Our starting design was a nanobody set against tryptophan synthase from Bacillota, possibly just one domain of the enzyme.

Target sequence: MSVKIIGYLSFGYPTIEKSIERADIYIKAGCDFLEVDFPTDNAYLDSDFIGGRMKAAMEACDDFDKYFKGIETLKEKYPNTPIILLAYEHTIKAIGVEKFIKRCKELETYDLIMVGLENEDIKNQLIKEGIKISCWVPFDLPEENVTSALASNGFVYLQSKSGGKEKEGYETLDKCIKYLRERGIKNPIYCGVGVSTREDIVRIEKAGADAAFIGSALLKQETDEDIINYIQSLKSN

Starting nanobody: QLQLVESGGGLVQAGGSMRLSCAASRNIADFLMGWHRQAPGKQRELVAKIRGDTTSYADSVKGRFTISRDNTKNTVYLQMNSLKVEDTAVYYCAAADEVKTRAYWGQGTQVTVSS

The predicted pose of the binder on its target:
């Protein structure tokens, strides 16, 4: 069983059209899922690298209707490629929560990584309408995160590597996933943070994860050839 | 849950210094921590943020403010030097996890810089 590769797309950078062309290359190279952000000029929780790309996207196009049209184009071109959306809470508010829900339903695109959640009522409204919001679980499996994941309708976003803290008896990724499944997690488990090499992908696959997020390492590939070679190196054989 | 409590605000003369503290209810080593501020009638704006050893500052405070943290005390600091009247605001401590899913906010502490 091969773990799926989720490629991060700086959507709208440098333009929506160019980012769609980049998605064409991701899929040609063998990327299995797309992570598609809505940009913001207030990416206060992102690195300067990611936040700068989001700001540049907003400078090129600040009309979120065009971003939804771009997602529609991706869905039409690649109907079998799942899309995971990423958006700040304040971006969802700026679009309008009801409008955001309506557009997600029209596009049949329900998986959301919500960034900067402040208002539980907004999160609950999205969930009530069928939006599937991811649940972060650190590598040391804190009880509050595991309990939240059990109650979640979205995929589990599992930290792929120890940051120096581990749950006693569950010190490896395979044991972390086993623990989550034993606790009753039935949703997909997607691993991320610090995932960049074939060795990382093999470790995640052997641990029994469903997918792996590739972020900045993929974004830093500049040419079509570099992107293709990089993605193929992750999926080797 | 993560709870954040700011302290150290008050009245200070222009050109002076002040240090804000943000006490967290649990370990913050893996969190992105930040200071934001909101002046009357203005939008809340980022002042400084820290993750691990990496810091970032708003242009308006670069060279005057320093964010730091002491993970053994679960505390984040904002050292503010060369204060200006335009630094007058309510200052908020903020935290986010590794993937920034939830932002946690303190109740804020008032900083007033008089001329």
């Amino acid at each position: 069983m091969s773990v799926k590769i989720i490629g991060y797309l700086s959507f709208g950078y440098p333009t929506i059209e160019k980012s769609i062309e980049r998605a064409d290359i991701y899929i040609k190279a063998g990327c299995d899922f797309l992570e598609v952000d809505f940009p913001t000029d207030n990416a206060y929780l992102d690195s300067d690298f990611i936040g700068g790309r989001m700001k540049a996207a907003m400078e090129a196009c600040d009309d979120f209707d065009k971003y939804f049209k771009g997602i529609e184009t991706l869905k039409e071109k690649y109907p079998n490629t799942p899309i995971i959306l990423l958006a700040y809470e304040h971006t969802i508010k700026a679009i309008g929560v009801e409008k955001f829900i309506k557009r997600c339903k029209e596009l049949e695109t329900y998986d959301l990584i919500m960034v900067g959640l402040e208002n539980e009522d907004i999160k609950n409204q999205l969930i009530k309408e069928g939006i599937k919001i991811s649940c972060w679980v650190p590598f040391d499996l804190p009880e509050e995160n595991v309990t939240s994941a059990l109650a979640s309708n979205g995929f589990v976003y599992l930290q792929s590597k120890s940051g120096g803290k581990e749950k006693e008896g569950y010190e490896t990724l395979d044991k972390c996933i086993k623990y989550l499944r034993e606790r009753g997690i039935k949703n997909p488990i997607y691993c991320g943070v610090g995932v960049s090499t074939r060795e990382d992908i093999v470790r995640i696959e052997k641990a029994g994860a469903d997918a792996a997020f590739i972020g900045s390492a993929l974004l830093k590939q500049e040419t079509d050839e570099d992107i293709i070679n990089y993605i193929q190196s992750l999926k080797s054989n | 849950q993560l709870q954040l409590v700011e302290s150290g605000g008050g009245l200070v003369q222009a050109g002076g210094s002040m240090r804000l503290s943000c006490a967290a209810s649990r370990n913050i080593a893996d969190f992105l921590m930040g200071w934001h501020r909101q002046a009357p009638g203005k939008q809340r704006e980022l002042v400084a943020k820290i993750r691990g050893d990496t810091t970032s500052y708003a242009d308006s405070v670069k060279g005057r403010f320093t964010i730091s943290r002491d993970n053994t005390k679960n505390t984040v600091y904002l050292q503010m030097n060369s204060l200006k009247v335009e630094d007058t605001a309510v200052y908020y401590c903020a935290a986010a996890d590794e993937v920034k899913t939830r932002a946690y906010w303190g109740q804020g502490t008032q900083v007033t810089v008089s001329s």

Every structure and binding effect described here was predicted by computer, not measured. Residues are numbered sequentially along each chain, without an antibody numbering scheme.

The nanobody leaned mostly on CDR3. Its residues 97 to 99 rested against target W136, while K100, T101 and A103 made backbone hydrogen bonds with the target's G116–L117 loop. Another target loop, Y44 to D46, met binder L32, H36, K49, A96, K100 and W105. Salt bridges joined binder R26 to target E144 and binder R44 to target E118.

## Variant 1: R102Y

We begin in CDR3, where R102 lay against target L117 and paired with E120, close to the like charge of K123. Swapping it for tyrosine was predicted to leave binding about the same, so arginine stayed.

The tyrosine still touched L117 and hydrogen-bonded to E120 and K123. Relief from repulsion may have offset the loss of salt bridges, here and at binder R44.

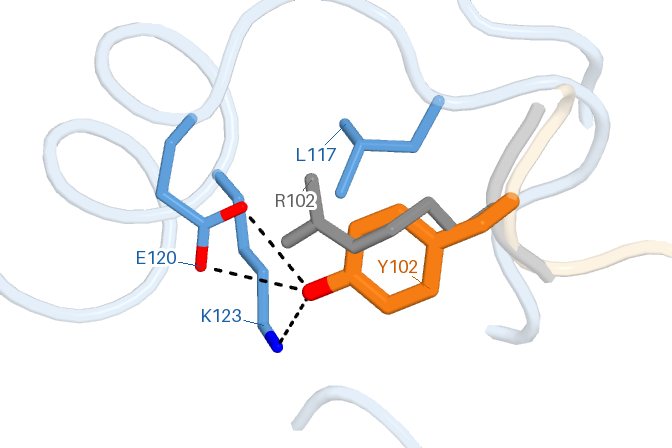
R102Y beside target L117, E120 and K123, with the old side chain gray, the new one orange and target residues blue. Each close-up shows one of several predicted models, with close polar atoms joined by dashes; only those that persist from model to model count as bonds in the text.

## Variant 2: A103V

Next door, A103 touched target G116 and bonded to the backbone of L117. A valine here was predicted to boost binding, and this variant became the running best.

Valine preserved both contacts and also reached target Y44 and L45. Its branched, nonpolar side chain probably filled space between the two target loops, outweighing contacts lost by binder K100 and T101.

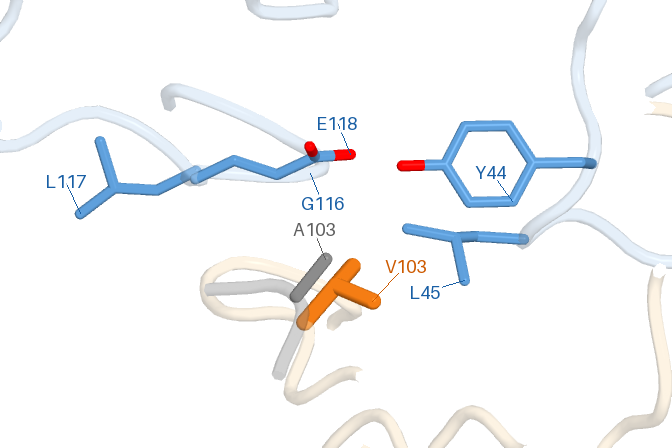
A103V among target Y44, L45, G116, L117 and E118.

## Variant 3: T101W

Binder T101 held target L117 through a backbone hydrogen bond. Replacing it with tryptophan was predicted to destabilize the complex, and the swap was dropped.

The large ring reached target I113, W136 and Y157, but the backbone bond vanished and the nanobody shifted, with its L32 losing its hold on target L45. Accommodating the ring apparently cost more than it returned.

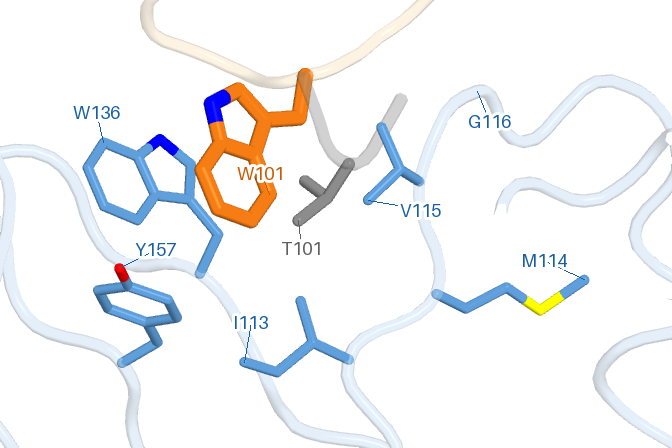
T101W with target I113 to G116, W136 and Y157.

## Variant 4: E98M and K100Y

Two CDR3 swaps came together. E98 had rested on target W136, while K100 touched target L45, formed a salt bridge with D46 and bonded to the G116 backbone. The variant was predicted to bind better, and both swaps were carried forward.

Methionine remained on W136, plausibly a better partner for an aromatic ring than charged glutamate. Tyrosine traded the lysine's contacts for target L86, I113, V115 and Y157. We cannot assign the gain to either swap alone.

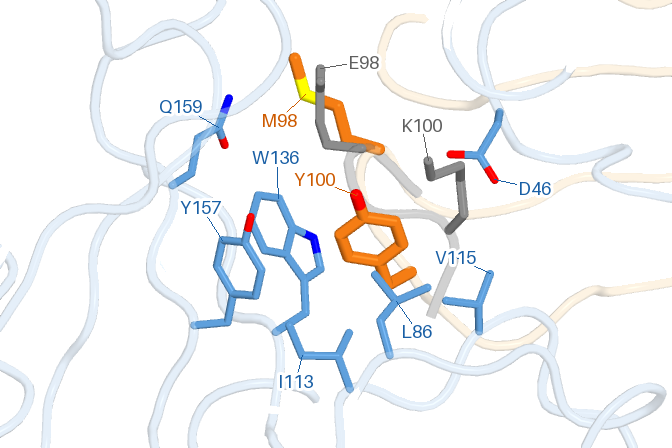
E98M and K100Y with target D46, L86, I113, V115, W136 and Y157.

## Variant 5: V99G and R102K

In the same loop, V99 sat against target W136 and Y157, and R102 formed a salt bridge with target E120. Changing them to glycine and lysine was predicted to stabilize the complex, giving a new running best.

Yet G99 only grazed W136, and K102 hardly reached target L117 or E120. The contacts do not explain the gain. Perhaps glycine let the loop settle more comfortably, though the two swaps were not separated here.

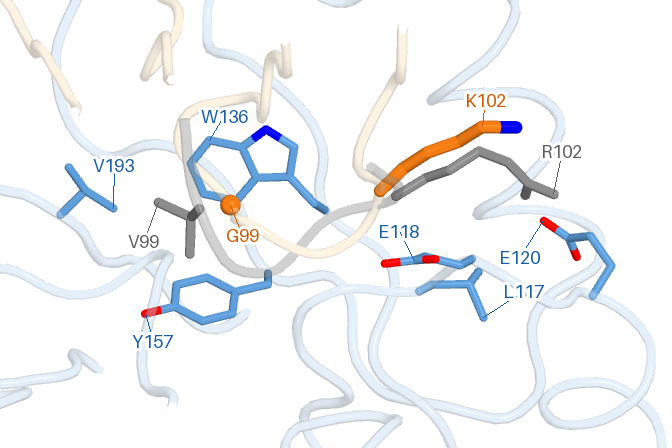
V99G and R102K with target L117, E120, W136 and Y157.

## Variant 6: D97L

D97, also in CDR3, lay against target W136. Putting leucine in its place was expected to hurt, so aspartate remained.

The leucine found no lasting contact with the target. A nearby aromatic ring did not guarantee a home for a greasy side chain, and aspartate may also have helped shape the loop.

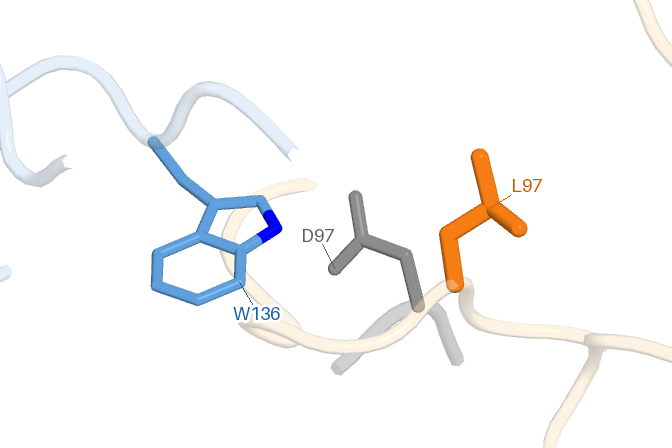
D97L near target W136.

## Variant 7: V103H

Back at binder position 103, valine touched target Y44, L45 and G116 and bonded to the L117 backbone. With histidine there, the nanobody was predicted to bind far worse, and valine was retained.

Of those contacts, histidine kept only Y44. Binder T101 also lost its backbone bond to L117, despite new contacts elsewhere. The larger, more polar ring probably fitted poorly and pried the backbones apart.

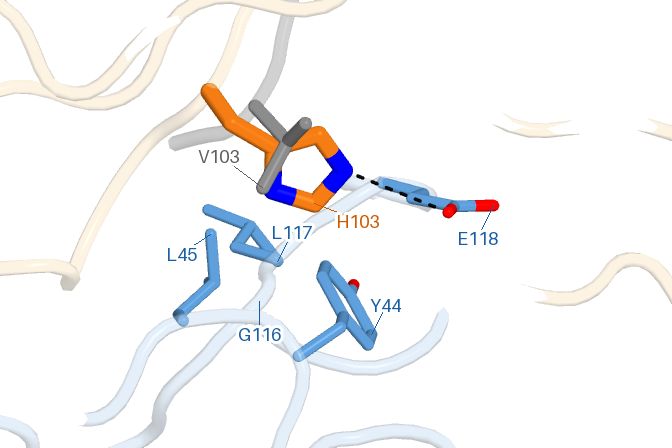
V103H among target Y44, L45, G116, L117 and E118.

## Variant 8: G99N

Binder G99, which only brushed target W136, became asparagine. This was predicted to diminish binding, and the running best stood.

Asparagine actually made fuller contact with W136, so contact alone cannot account for the result. The loop may need glycine's small size or backbone freedom.

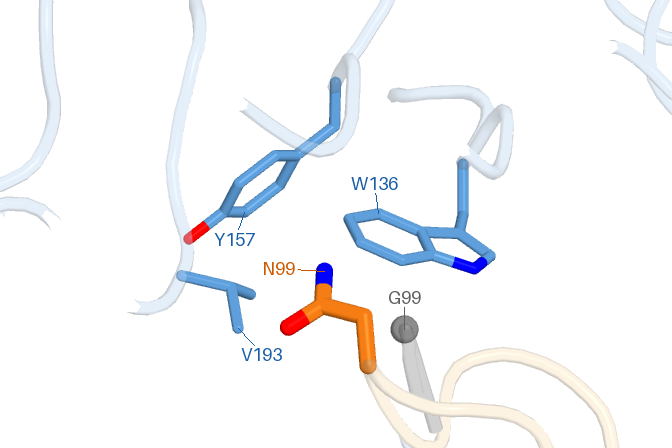
G99N with target W136, Y157 and V193.

## Variant 9: D30Y and L32P

Over in CDR1, D30 skimmed target G163 and K165, and L32 leaned on target L45. Swapping them for tyrosine and proline was predicted to destabilize the complex severely, and neither was kept.

Y30 settled against target G163 and V193, but P32 scarcely reached L45, and binder K49 lost a hydrogen bond to the backbone of target Y44. Proline may have removed useful packing or distorted the backbone, although either swap could bear the blame.

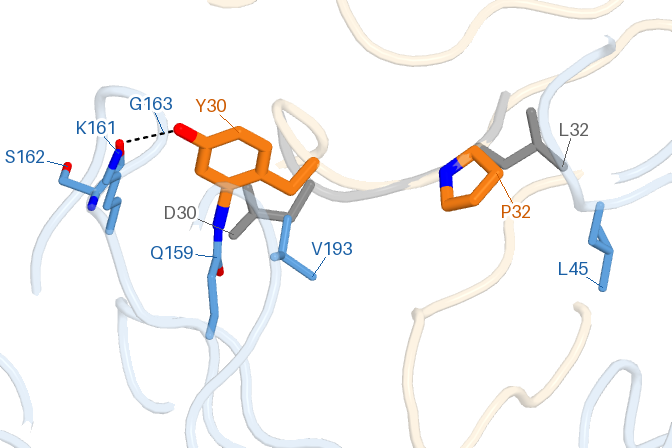
D30Y and L32P near target L45, G163 and V193, with the old binder laid onto the new pose.

## Variant 10: G99L and K102R

Both old CDR3 residues made only glancing contact, G99 with target W136 and K102 with target L117 and E120. Leucine and arginine in their places were expected to hurt, and the pair was discarded.

Leucine nestled against target W136 and Y157, and arginine regained the E120 salt bridge. These added contacts leave the loss unexplained, but it would fit a preference for glycine at 99.

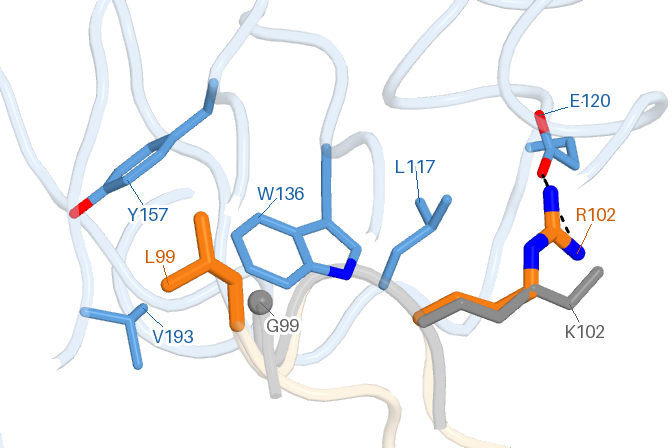
G99L and K102R with target L117, E120, W136, Y157 and V193.

## Variant 11: Y100F

By now, binder Y100 was modelled against target L45, with a backbone bond to G116. Swapping it for phenylalanine was predicted to make little difference, so tyrosine stayed.

Phenylalanine kept both contacts, and binder M98 picked up target Q159. The tyrosine's hydroxyl group seemed to contribute little.

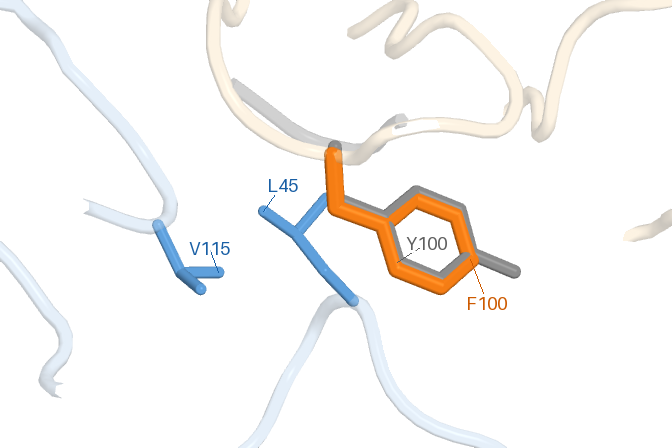
Y100F beside target L45 and V115.

## Variant 12: K49T

In CDR2, K49 hydrogen-bonded to the backbone of target Y44 and D46. A swap to threonine was predicted to diminish binding sharply and was not adopted.

Threonine had no consistent contact with the target, and a new bond from binder D97 to target W136 did not compensate. Lysine's length and charged tip were probably needed to reach the backbone oxygens.

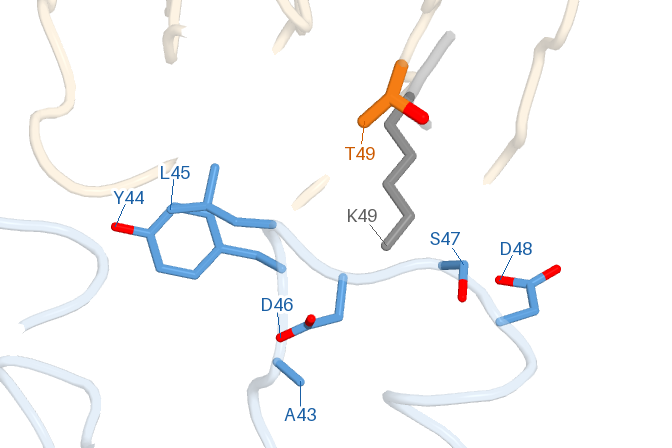
K49T facing target residues A43 to D48.

## Variant 13: G99M

Binder G99, still at the fringe of target W136, was next changed to methionine. The variant was predicted to bind worse, and glycine remained.

Methionine lay against both W136 and Y157 of the target. With a polar and a nonpolar side chain each now falling short alone, loop geometry looked a likelier explanation than side-chain chemistry.

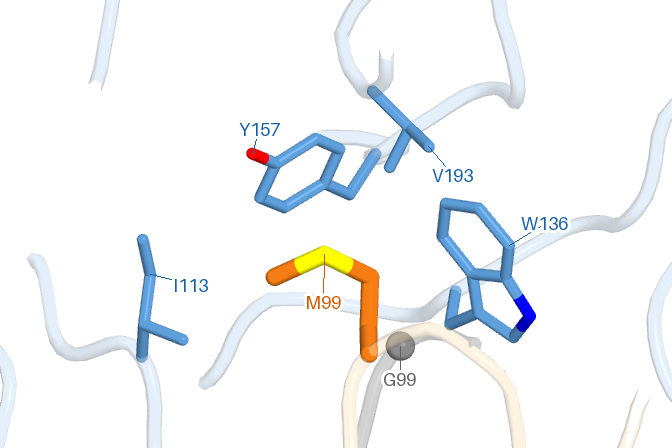
G99M with target I113, W136, Y157 and V193.

## Variant 14: Y100K

This swap returned binder Y100, which touched target L45 and bonded to the G116 backbone, to the original lysine. It was expected to help, and the variant became the running best.

Lysine kept those contacts and restored the salt bridge to target D46, while binder T101 regained its backbone bond to G116. Charge pairing likely favored lysine. In hindsight, E98M may have driven the gain in variant 4, although the surrounding loop had since changed.

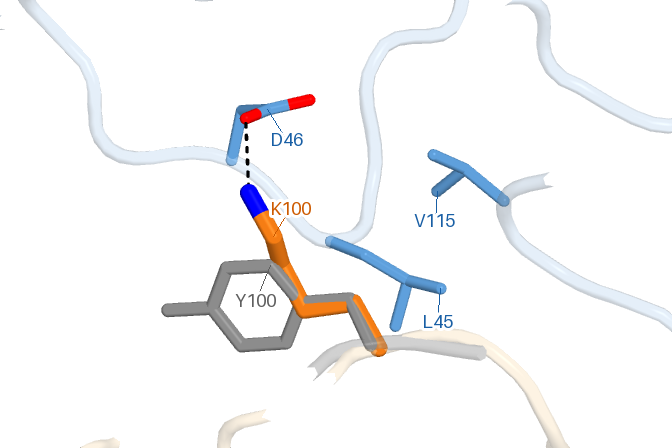
Y100K beside target L45, D46 and V115.

## Variant 15: K49M and G99Q

Binder K49, bonded to the backbone of target Y44 and D46, became methionine, while G99, just touching target W136, became glutamine. Together they were predicted to destabilize the complex greatly, and both were dropped.

Methionine touched D46 but could not donate lysine's hydrogen bonds. Glutamine met target W136 and Y157, hydrogen-bonding to the latter, while binder R44, T101 and V103 each lost a contact. Earlier single swaps at both positions suggest that both changes may have contributed.

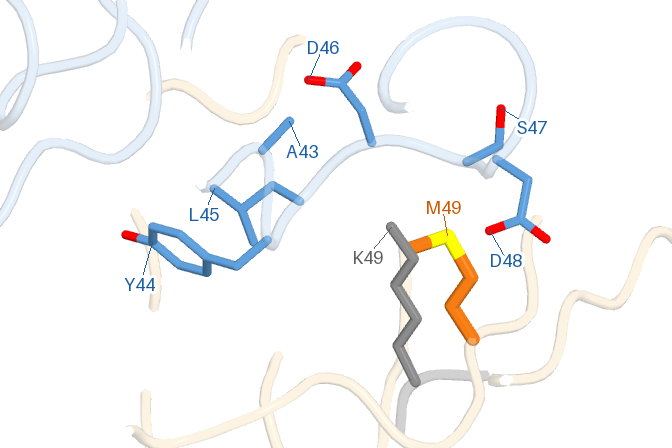
K49M facing target residues A43 to D48.

## What the predictions favored

The best design overall was variant 14, carrying E98M, V99G, R102K and A103V. It was predicted to bind far better than the start, with a confidently modelled interface.

Final nanobody: QLQLVESGGGLVQAGGSMRLSCAASRNIADFLMGWHRQAPGKQRELVAKIRGDTTSYADSVKGRFTISRDNTKNTVYLQMNSLKVEDTAVYYCAAADMGKTKVYWGQGTQVTVSS

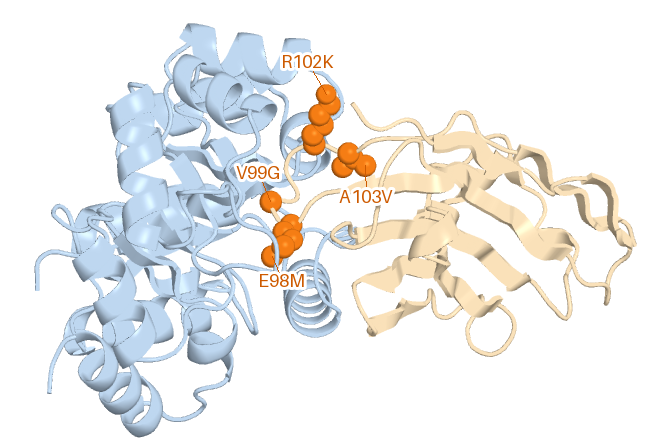
The final complex, with the target pale blue, the binder pale orange and side chains that differ from the start as orange spheres.

So what did this target want? The predictions favored a CDR3 whose backbone, at positions 100, 101 and 103, paired with target G116 and L117. They favored a compact, nonpolar valine at 103, joining binder L32, H36, L46 and A96 around target Y44 and L45. They also favored two binder lysines, K49 for the backbone of target Y44 and D46, and K100 for the charge on D46. Near target W136, the preferred loop had aspartate at 97 and glycine at 99. Its M98, like K102, arrived in a paired swap, so their individual value was less certain.

The changes to avoid, by these predictions, were bulky rings at binder positions 101 or 103, leucine at 97, a side chain at 99, loss of the lysine at 49, and D30Y combined with L32P.